Interviewer: The target is a polymerase beta nucleotidyltransferase domain-containing protein from Campylobacterales.

Target sequence: MSESTIIDTLKQIKERYHLPELYLFGSYAKHTNHAKSDIDVAVKLEKTDAFLLIRVMQEIQERLNVKVDLVQLRDRMNPYLKKTILEEGIRV

Starting antibody Fv: VH: QVQLVQSGAEVKKPGASVKVSCKAFGYGVDIRRIHWVRQAPGQGLEWVGWILPITGETNYAQKFQGRVTMTRDTSISTAYMELSRLRSDDTAVYYCARYTFSLSEGQFRAYWGQGTMVTVSS VL: DIQMTQSPSSVSASVGDRVTIACRASQSIDAFLNWYQQRPGKAPQLLIYAASSLVSGVPSRFSGSGSGTDFTLTINSLQPEDFATYYCQQMWGKPRTFGGGTKLEIK

Structure prediction before any mutation:
């Protein structure tokens, strides 16, 4: 699966759910023995909404057929993780 | 396992340019920035800049602004660093590196290429 | 740029010794500091990130501490394979500057 396909899919999901910010970060690797690849996604919400987070995560996994680790980007979170997301991630 | 493999050593004259390559092996898609760091003989490490391969976006240390150009070819998973108007004090080993934070592992990781020696001499 | 100052520039020690290496930033960098080990002829390897977080697989005799401007790397019970040069790097600002290095030599 190409990087551009991942980013295009995430853009469509960002628009569908009206997400203020969506970041692709972390490592992505295709395993040689058929294991699903993981992606790390951070999402900023206007309001905390656990059901929305679950729905967004599920749609990403379904459309990309990959395992997704999703975190909400919050003002109060691990500062090293936050800086990594904002500076090493790809803002979609 | 992620592996970064760099092009071979280069010998250049002052005023010339050099282009170093960094090819990623052992995985399919890589969405991470490639950082470039250099080390003059017997000296410390100096950050040069980064490129984001998928967009081509770059960020250079001010010291290198105007002399460095970073590019990539995503079809072969390769990043390039070109340094122009070389001087003798550009003699160094040039490394590429990738950094990431993995949510599933809770770990920050760094992967480095083997280094490319660039010698600038008359 | 944020300047990173390491001390000492070199240290001689024996196997089994405890060694402490210092790194000082020219401004506060919170805990955004990495420590690297570089063996001769090899690329640097990350030991510690976020000032005190040990990378998986790094021996527990390595530890880091500090925040703000003053940081230390400690090696308890020095082993022969620890003969290397050690660098700090700040991850707070751009450029991501390194310290000048500390060469650890075995007596």
């Amino acid at each position: 699966m190409s990087e551009s396909t991942i980013i295009d899919t995430l853009k469509q999901i960002k628009e569908r759910y009206h997400l203020p910010e969506l970041y692709l970060f972390g490592s992505y690797a295709k395993h040689t023995n058929h294991a699903k690849s993981d992606i790390d996604v951070a999402v900023k919400l206007e309001k905390t909404d656990a059901f929305l987070l679950i729905r967004v995560m599920q749609e990403i996994q379904e459309r990309l057929n990959v395992k997704v680790d999703l975190v909400q980007l919050r003002d109060r979170m691990n500062p090293y993780l936050k800086k990594t997301i904002l500076e090493e991630g790809i803002r979609v | 396992q992620v592996q970064l493999v760099q092009s071979g050593a280069e010998v250049k004259k002052p005023g010339a340019s050099v282009k170093v390559s960094c090819k990623a092996f052992g995985y399919g898609v890589d969405i991470r920035r490639i950082h470039w760091v250099r080390q003059a003989p017997g000296q410390g490490l100096e950050w040069v800049g980064w490129i984001l391969p998928i967009t081509g976006e770059t960020n250079y240390a001010q010291k290198f602004q105007g002399r460095v150009t970073m590019t990539r070819d995503t079809s072969i998973s390769t990043a390039y660093m070109e340094l122009s108007r070389l001087r003798s004090d550009d003699t160094a080993v040039y490394y590429c590196a990738r950094y990431t934070f993995s949510l599933s592992e809770g770990q920050f990781r760094a992967y480095w290429g083997q280094g490319t020696m660039v010698t600038v001499s008359s | 740029d944020i300047q990173m100052t390491q001390s000492p520039s070199s240290v001689s020690a024996s196997v089994g010794d405890r060694v402490t290496i210092a790194c000082r930033a020219s401004q506060s960098i919170d805990a955004f500091l990495n420590w690297y080990q570089q063996r001769p002829g090899k690329a640097p390897q990350l030991l510690i990130y976020a000032a005190s977080s040990l990378v998986s697989g790094v021996p527990s005799r390595f530890s880091g501490s500090g925040s703000g401007t003053d940081f230390t790397l400690t090696i308890n019970s020095l082993q022969p394979e620890d003969f290397a040069t050690y660098y700090c790097q700040q991850m707070w600002g751009k450029p991501r500057t390194f310290g000048g290095g500390t060469k650890l030599e075995i007596k």

All structures and binding effects here are predicted, not measured.

Numbering sequentially along each chain, the first mutant changes VH D to Y at position 30 and S to A at position 102. D30 makes a backbone hydrogen bond to target E3, and S102 grazes target D40. Does this make association less stable?

Designer: No, predicted stability is about the same. Y30 keeps the bond and rests against E3, while A102 has no steady contact. The starting design remains the incumbent.

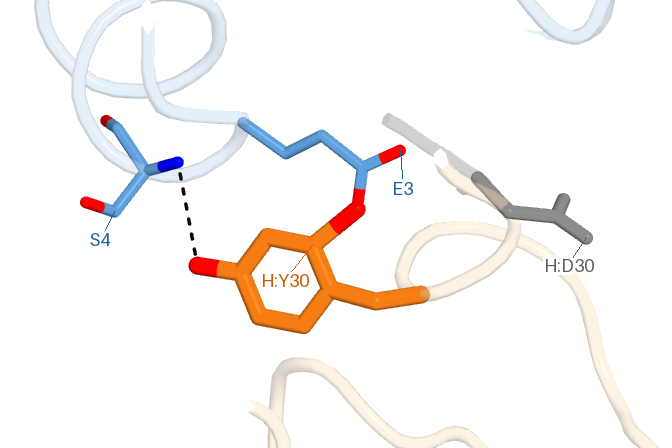
VH D to Y at position 30 near target E3 and S4, with the old side chain gray, the new one orange and target residues blue. Dashes in these pictures mark polar contacts in a single prediction; only those that persist from model to model count as bonds in the text.

Interviewer: VH T100 skims target G26 and S27, and VL W92 makes a backbone hydrogen bond to target K83. After T to I at position 100 and W to H at position 92, is binding more or less avid?

Designer: Apparently neither; modelled binding looks unchanged. I100 brushes S27, and H92 keeps the bond, which presumably needs no particular side chain.

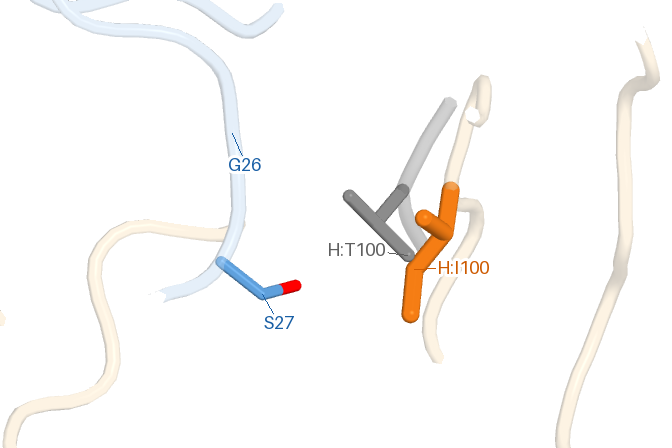
VH T to I at position 100, near target G26 and S27.

Interviewer: VH Y99 grazes target E88, while VH L103 nestles among target F25, D40, D69, V71 and L81. Rate Y to R at position 99 with L to P at position 103 for affinity.

Designer: Null, most likely, by prediction. The pose is too uncertain to explain that, or to show that L103 is dispensable.

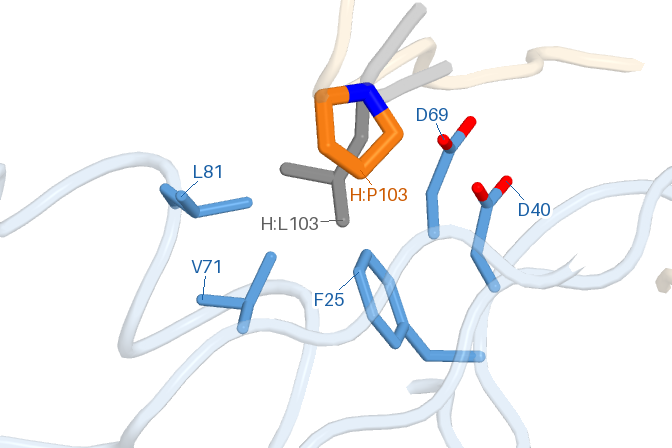
VH L to P at position 103, with target F25, D40, D69, V71 and L81.

Interviewer: VH V29 touches target E3 and Y28, and VL F32 lies against target P79, Y80 and K83. What's the outcome of V to I at position 29 with F to M at position 32?

Designer: No meaningful shift is predicted. I29 has no stable contact and M32 keeps only Y80 and K83, suggesting the lost contacts matter little here.

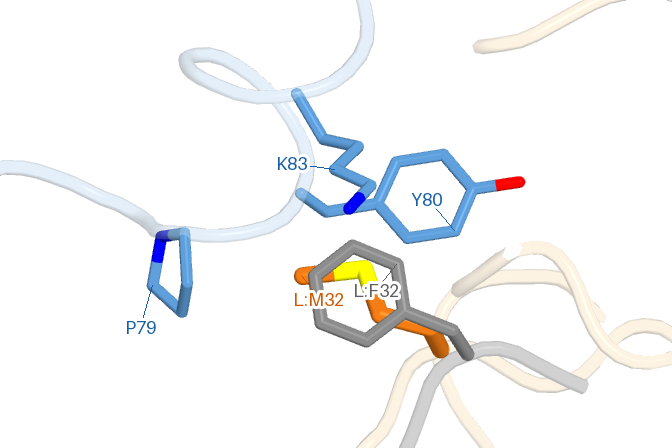
VL F to M at position 32, with target P79, Y80 and K83.

Interviewer: VH I31 meets target E3 and L24, and VH F108 meets target Y80. Is I to R at position 31 with F to I at position 108 beneficial?

Designer: No, it is predicted to be detrimental, and no reliable pose emerges. Charge at a hydrophobic contact or loss of the aromatic ring could be responsible.

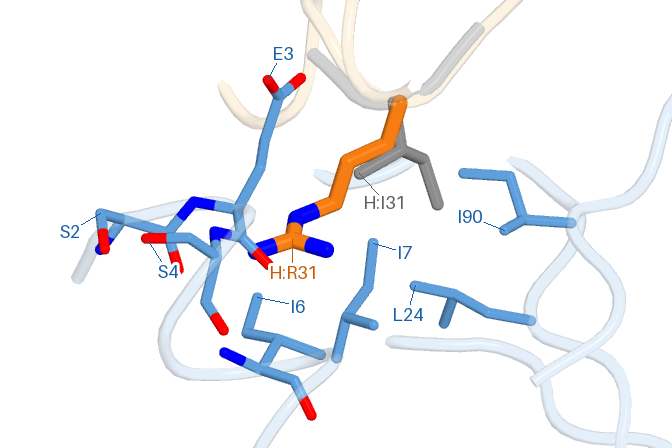
VH I to R at position 31, with target E3, I7, L24 and I90.

Interviewer: VH V29 contacts target E3 and Y28, and VH R32 rests on target G26. Do V to W at position 29 and R to K at position 32 destabilize association?

Designer: No, computed stability is about the same. W29 only brushes Y28, K32 settles against it, and VH R33 loses its hydrogen bond to target G89. Small gains and losses may cancel.

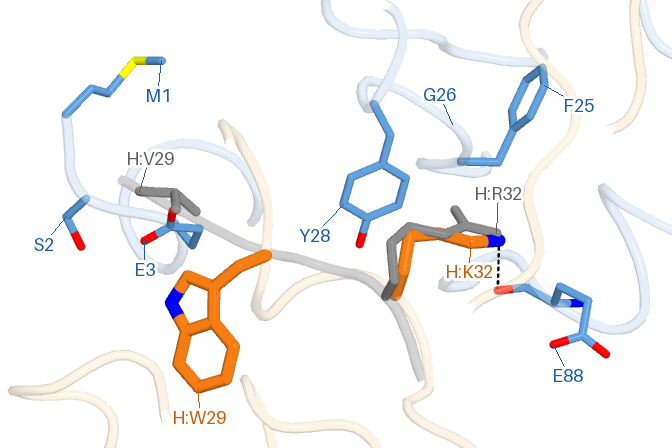
VH V to W at position 29 and R to K at position 32, near target E3, G26 and Y28.

Interviewer: VH F101 and F108 touch target L81 and Y80, respectively. After F to R at position 101 and F to G at position 108, is binding more or less avid?

Designer: Less avid, the prediction suggests. Without a trustworthy pose, I can only infer that removing both rings sacrifices hydrophobic packing against that helix.

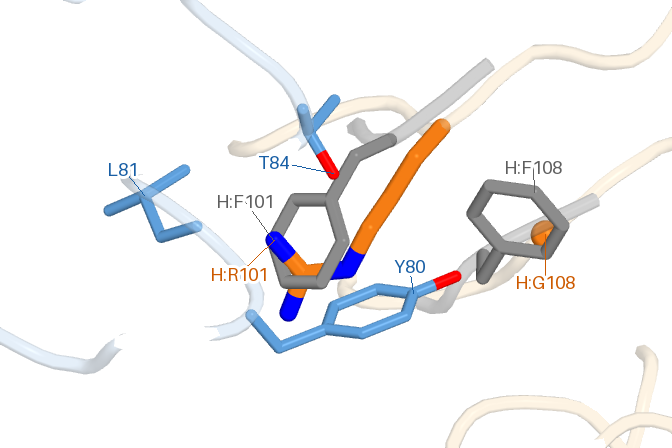
VH F to R at position 101 and F to G at position 108, with target Y80, L81 and T84.

Interviewer: VL A50 sits against target Y80, and VL M91 skims target Y80 and K83. Rate A to E at position 50 with M to T at position 91.

Designer: Most likely negative for predicted affinity. The pose is uncertain, but glutamate may be too large and polar for alanine's place beside the ring.

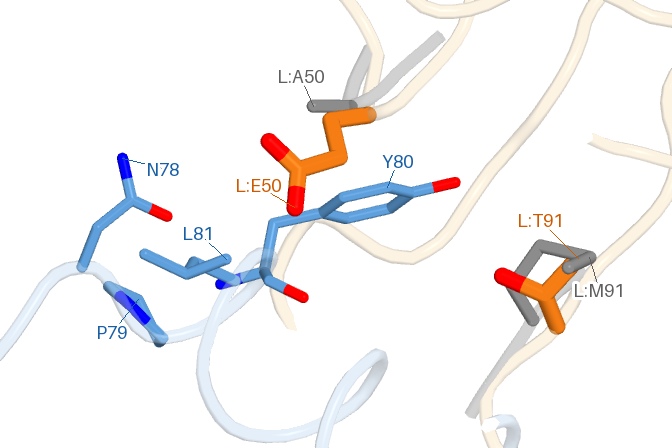
VL A to E at position 50 and M to T at position 91, with target P79, Y80 and L81.

Interviewer: VH I31 contacts target E3 and L24, and VL W92 has its backbone bond to target K83. What's the outcome of I to L at position 31 with W to D at position 92?

Designer: A large predicted improvement, making this the incumbent. L31 additionally reaches target I7 and I90, and D92 adds a salt bridge to K83. VH Y27 gains target Y28 and K30, though VL R96 loses its salt bridge to target E88. Better hydrophobic fit and charge pairing could both contribute.

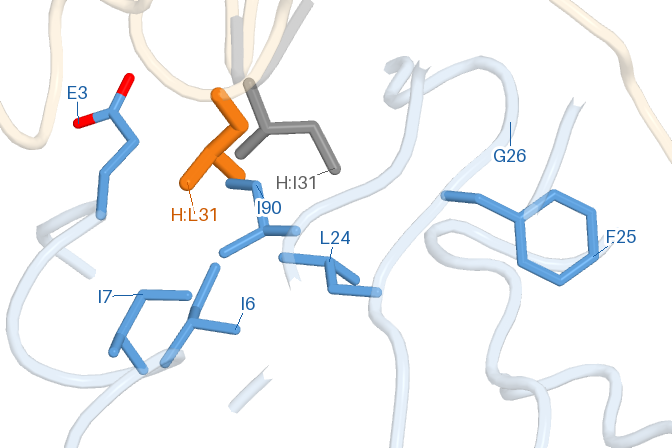
VH I to L at position 31, with target E3, I7, L24 and I90.

Interviewer: VH D30 now presses against the like-charged target E3. VH R32 hydrogen-bonds to the backbone of target F25 and G26, and touches G26 and S27. Is D to S at position 30 with R to Q at position 32 beneficial?

Designer: Yes, it is predicted to be, and it becomes the incumbent. S30 hydrogen-bonds to E3 through backbone and side chain, while Q32 trades arginine's contacts for target Y28. Relief of charge repulsion plausibly helps, though neither mutation is isolated.

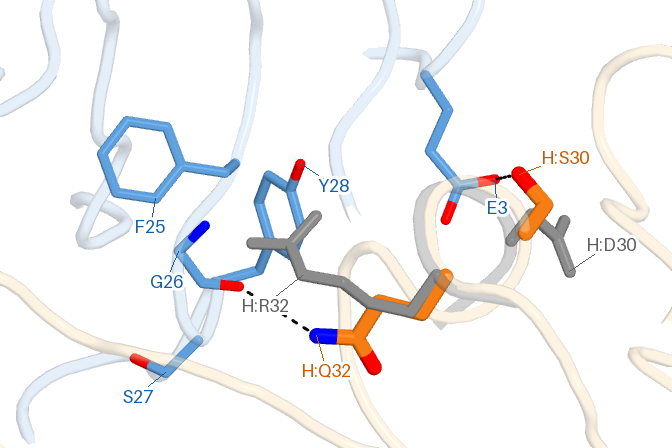
VH D to S at position 30 and R to Q at position 32, with target E3, G26 and Y28.

Interviewer: VH G28 makes a backbone hydrogen bond to target E3, which VH I54 also touches. Do G to V at position 28 and I to V at position 54 make association less stable?

Designer: Yes, modelled association becomes less stable. V28 contacts target E3 and Y28, but VH positions 28 to 30 lose their backbone bonds to E3, and V54 barely reaches it. Despite gains elsewhere, the loop may need glycine's flexibility to hold E3.

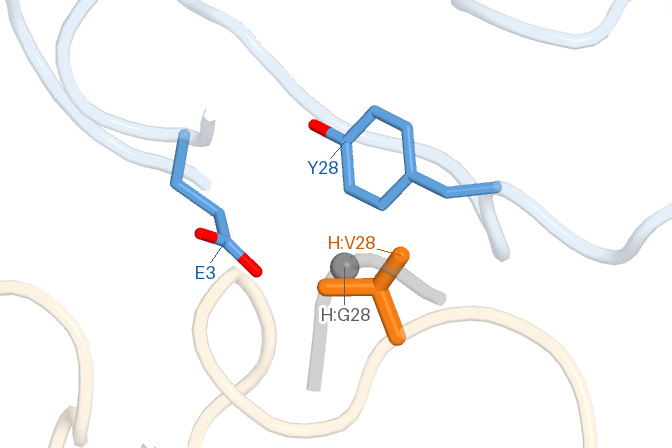
VH G to V at position 28, with target E3 and Y28.

Interviewer: VH S30 hydrogen-bonds to target E3, and VH L31 sits among target E3, I7, L24, Y28 and I90. After S to Y at position 30 and L to K at position 31, is binding more or less avid?

Designer: Far less avid, it seems from the prediction. K31 keeps only E3 and Y28, Y30 merely leans on E3, and the loop's backbone bonds to E3 disappear. Lysine probably suits the hydrophobic patch poorly, though tyrosine may share the blame.

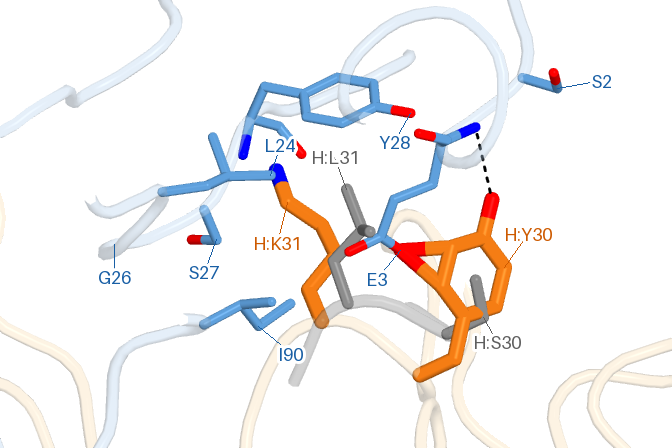
VH S to Y at position 30 and L to K at position 31, with target E3, L24, Y28 and I90.

Interviewer: VH E57 has no steady target contact, and VH T100 now rests on target S27. Rate E to K at position 57 with T to L at position 100.

Designer: Strongly negative for predicted affinity. K57 stays out of contact, and L100 only grazes target G26. Leucine may fit poorly, but the contacts hardly explain so large a drop.

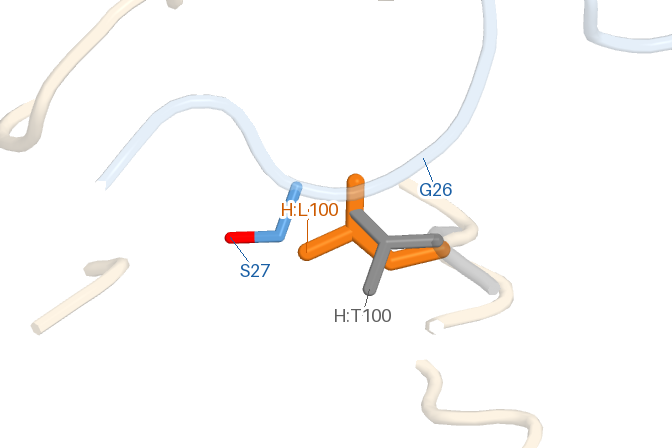
VH T to L at position 100, with target G26 and S27.

Interviewer: VH S30 bonds to target E3, and VL K94 brushes target E87. What's the outcome of S to N at position 30 with K to F at position 94?

Designer: A predicted improvement, and a new incumbent. N30 keeps the hydrogen bonds while fitting closely against E3, F94 lies along E87, and VH S104 gains target K36. Added packing at either mutated site could explain it.

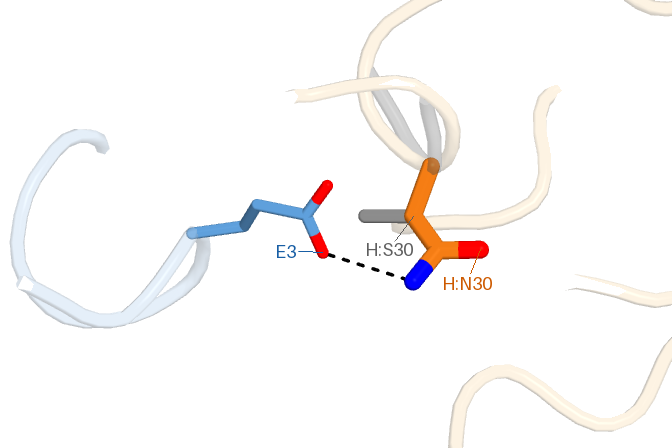
VH S to N at position 30, with target E3.

Interviewer: VH T100 touches target S27, and VL R96 now forms salt bridges with target E87 and E88. Is T to V at position 100 with R to Q at position 96 beneficial?

Designer: No, it is predicted to be highly detrimental. V100 still meets S27, but Q96 scarcely reaches the glutamates, and VH G28 loses its bond to target E3. Lost charge pairing is a likely contributor.

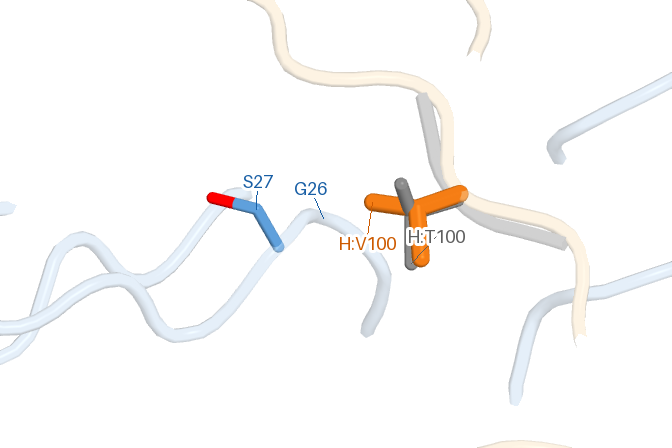
VH T to V at position 100, with target G26 and S27.

Interviewer: VH S102 skims target S27 and D40, and VL R96 pairs with those same glutamates. Do S to T at position 102 and R to Q at position 96 destabilize association?

Designer: Yes, computed stability falls. T102 settles against target G26 and S27, but the salt bridges vanish again, as does VL N34's hydrogen bond to target Y80. Both mutants carrying Q96 suffer, which suggests the arginine matters.

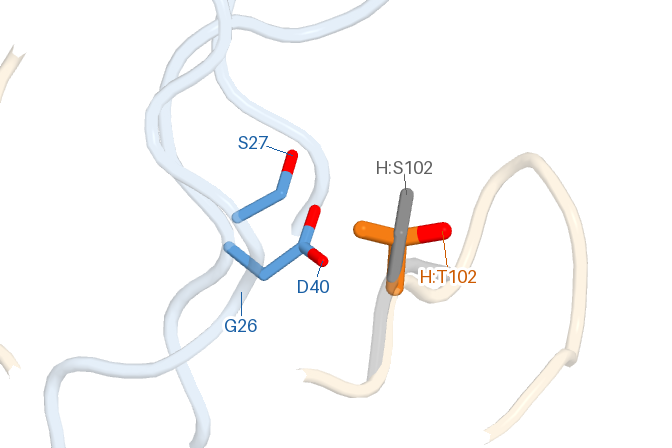
VH S to T at position 102, with target G26, S27 and D40.

Interviewer: VH T100 meets target S27, and VL F32 covers target P79, Y80 and K83. After T to N at position 100 and F to W at position 32, is binding more or less avid?

Designer: Less avid, as modelled. Both keep their partners, but VH G28 and VL N34 lose their hydrogen bonds to the target. The new shapes may displace neighbouring residues.

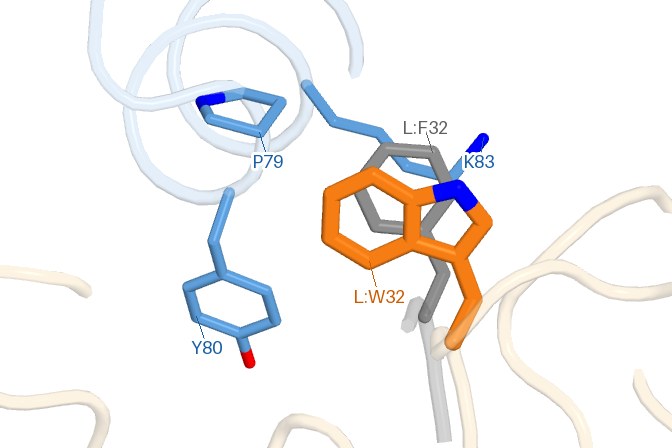
VL F to W at position 32, with target P79, Y80 and K83.

Interviewer: VH F108 lies against target Y80 and T84, and VL D92 holds target K83 by a backbone bond and a salt bridge. Rate F to Y at position 108 with D to H at position 92.

Designer: Null for predicted affinity, most likely. Y108 keeps the packing, and H92 keeps only the backbone bond. The salt bridge may be dispensable, or tyrosine may offset its loss.

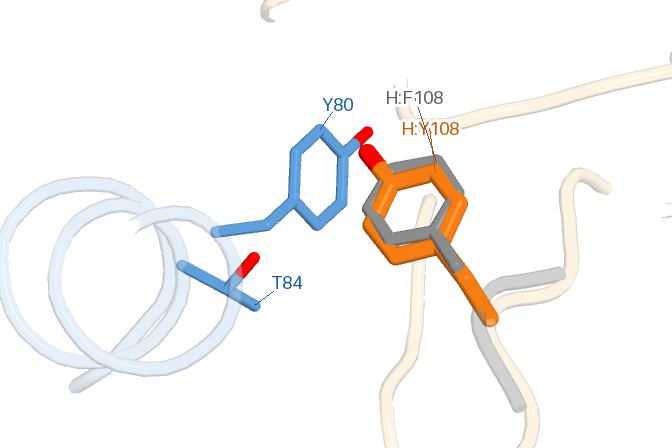
VH F to Y at position 108, with target Y80 and T84.

Interviewer: Which design is best overall?

Designer: The incumbent, carrying VH N30, L31 and Q32 with VL D92 and F94. Its predicted binding is far better than the start's, and its interface is confidently modelled.

Final sequences: VH: QVQLVQSGAEVKKPGASVKVSCKAFGYGVNLQRIHWVRQAPGQGLEWVGWILPITGETNYAQKFQGRVTMTRDTSISTAYMELSRLRSDDTAVYYCARYTFSLSEGQFRAYWGQGTMVTVSS VL: DIQMTQSPSSVSASVGDRVTIACRASQSIDAFLNWYQQRPGKAPQLLIYAASSLVSGVPSRFSGSGSGTDFTLTINSLQPEDFATYYCQQMDGFPRTFGGGTKLEIK

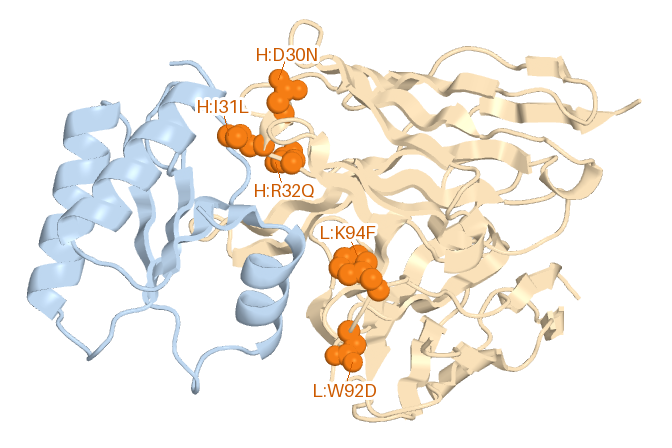
The final complex, with the target pale blue, the binder pale orange and side chains that differ from the start as orange spheres.

Interviewer: What does this target want from a binder?

Designer: The predictions favor a VH loop that hydrogen-bonds to target E3, with glycine at 28 and a neutral, polar asparagine at 30. Beside it, VH L31 fills the patch of target I7, L24 and I90, and VH Q32 ends up bonding to the backbone of target G26 and S27. VH T100 fits against S27, and VH L103 reaches target F25, V71 and L81.

Around target Y80 and L81, they favor aromatic rings at VH 101 and 108 and a small residue at VL 50. VL R96 pairs with target E87 and E88, supported by VH R33 and VL F94. VL D92 complements target K83, though its charge may be optional.

They disfavor positive charge at VH 31, branching at VH 28, and losing the VH rings or VL R96. Replacing VH T100 also looks risky. Because the mutations come in pairs, each single-position preference remains an inference.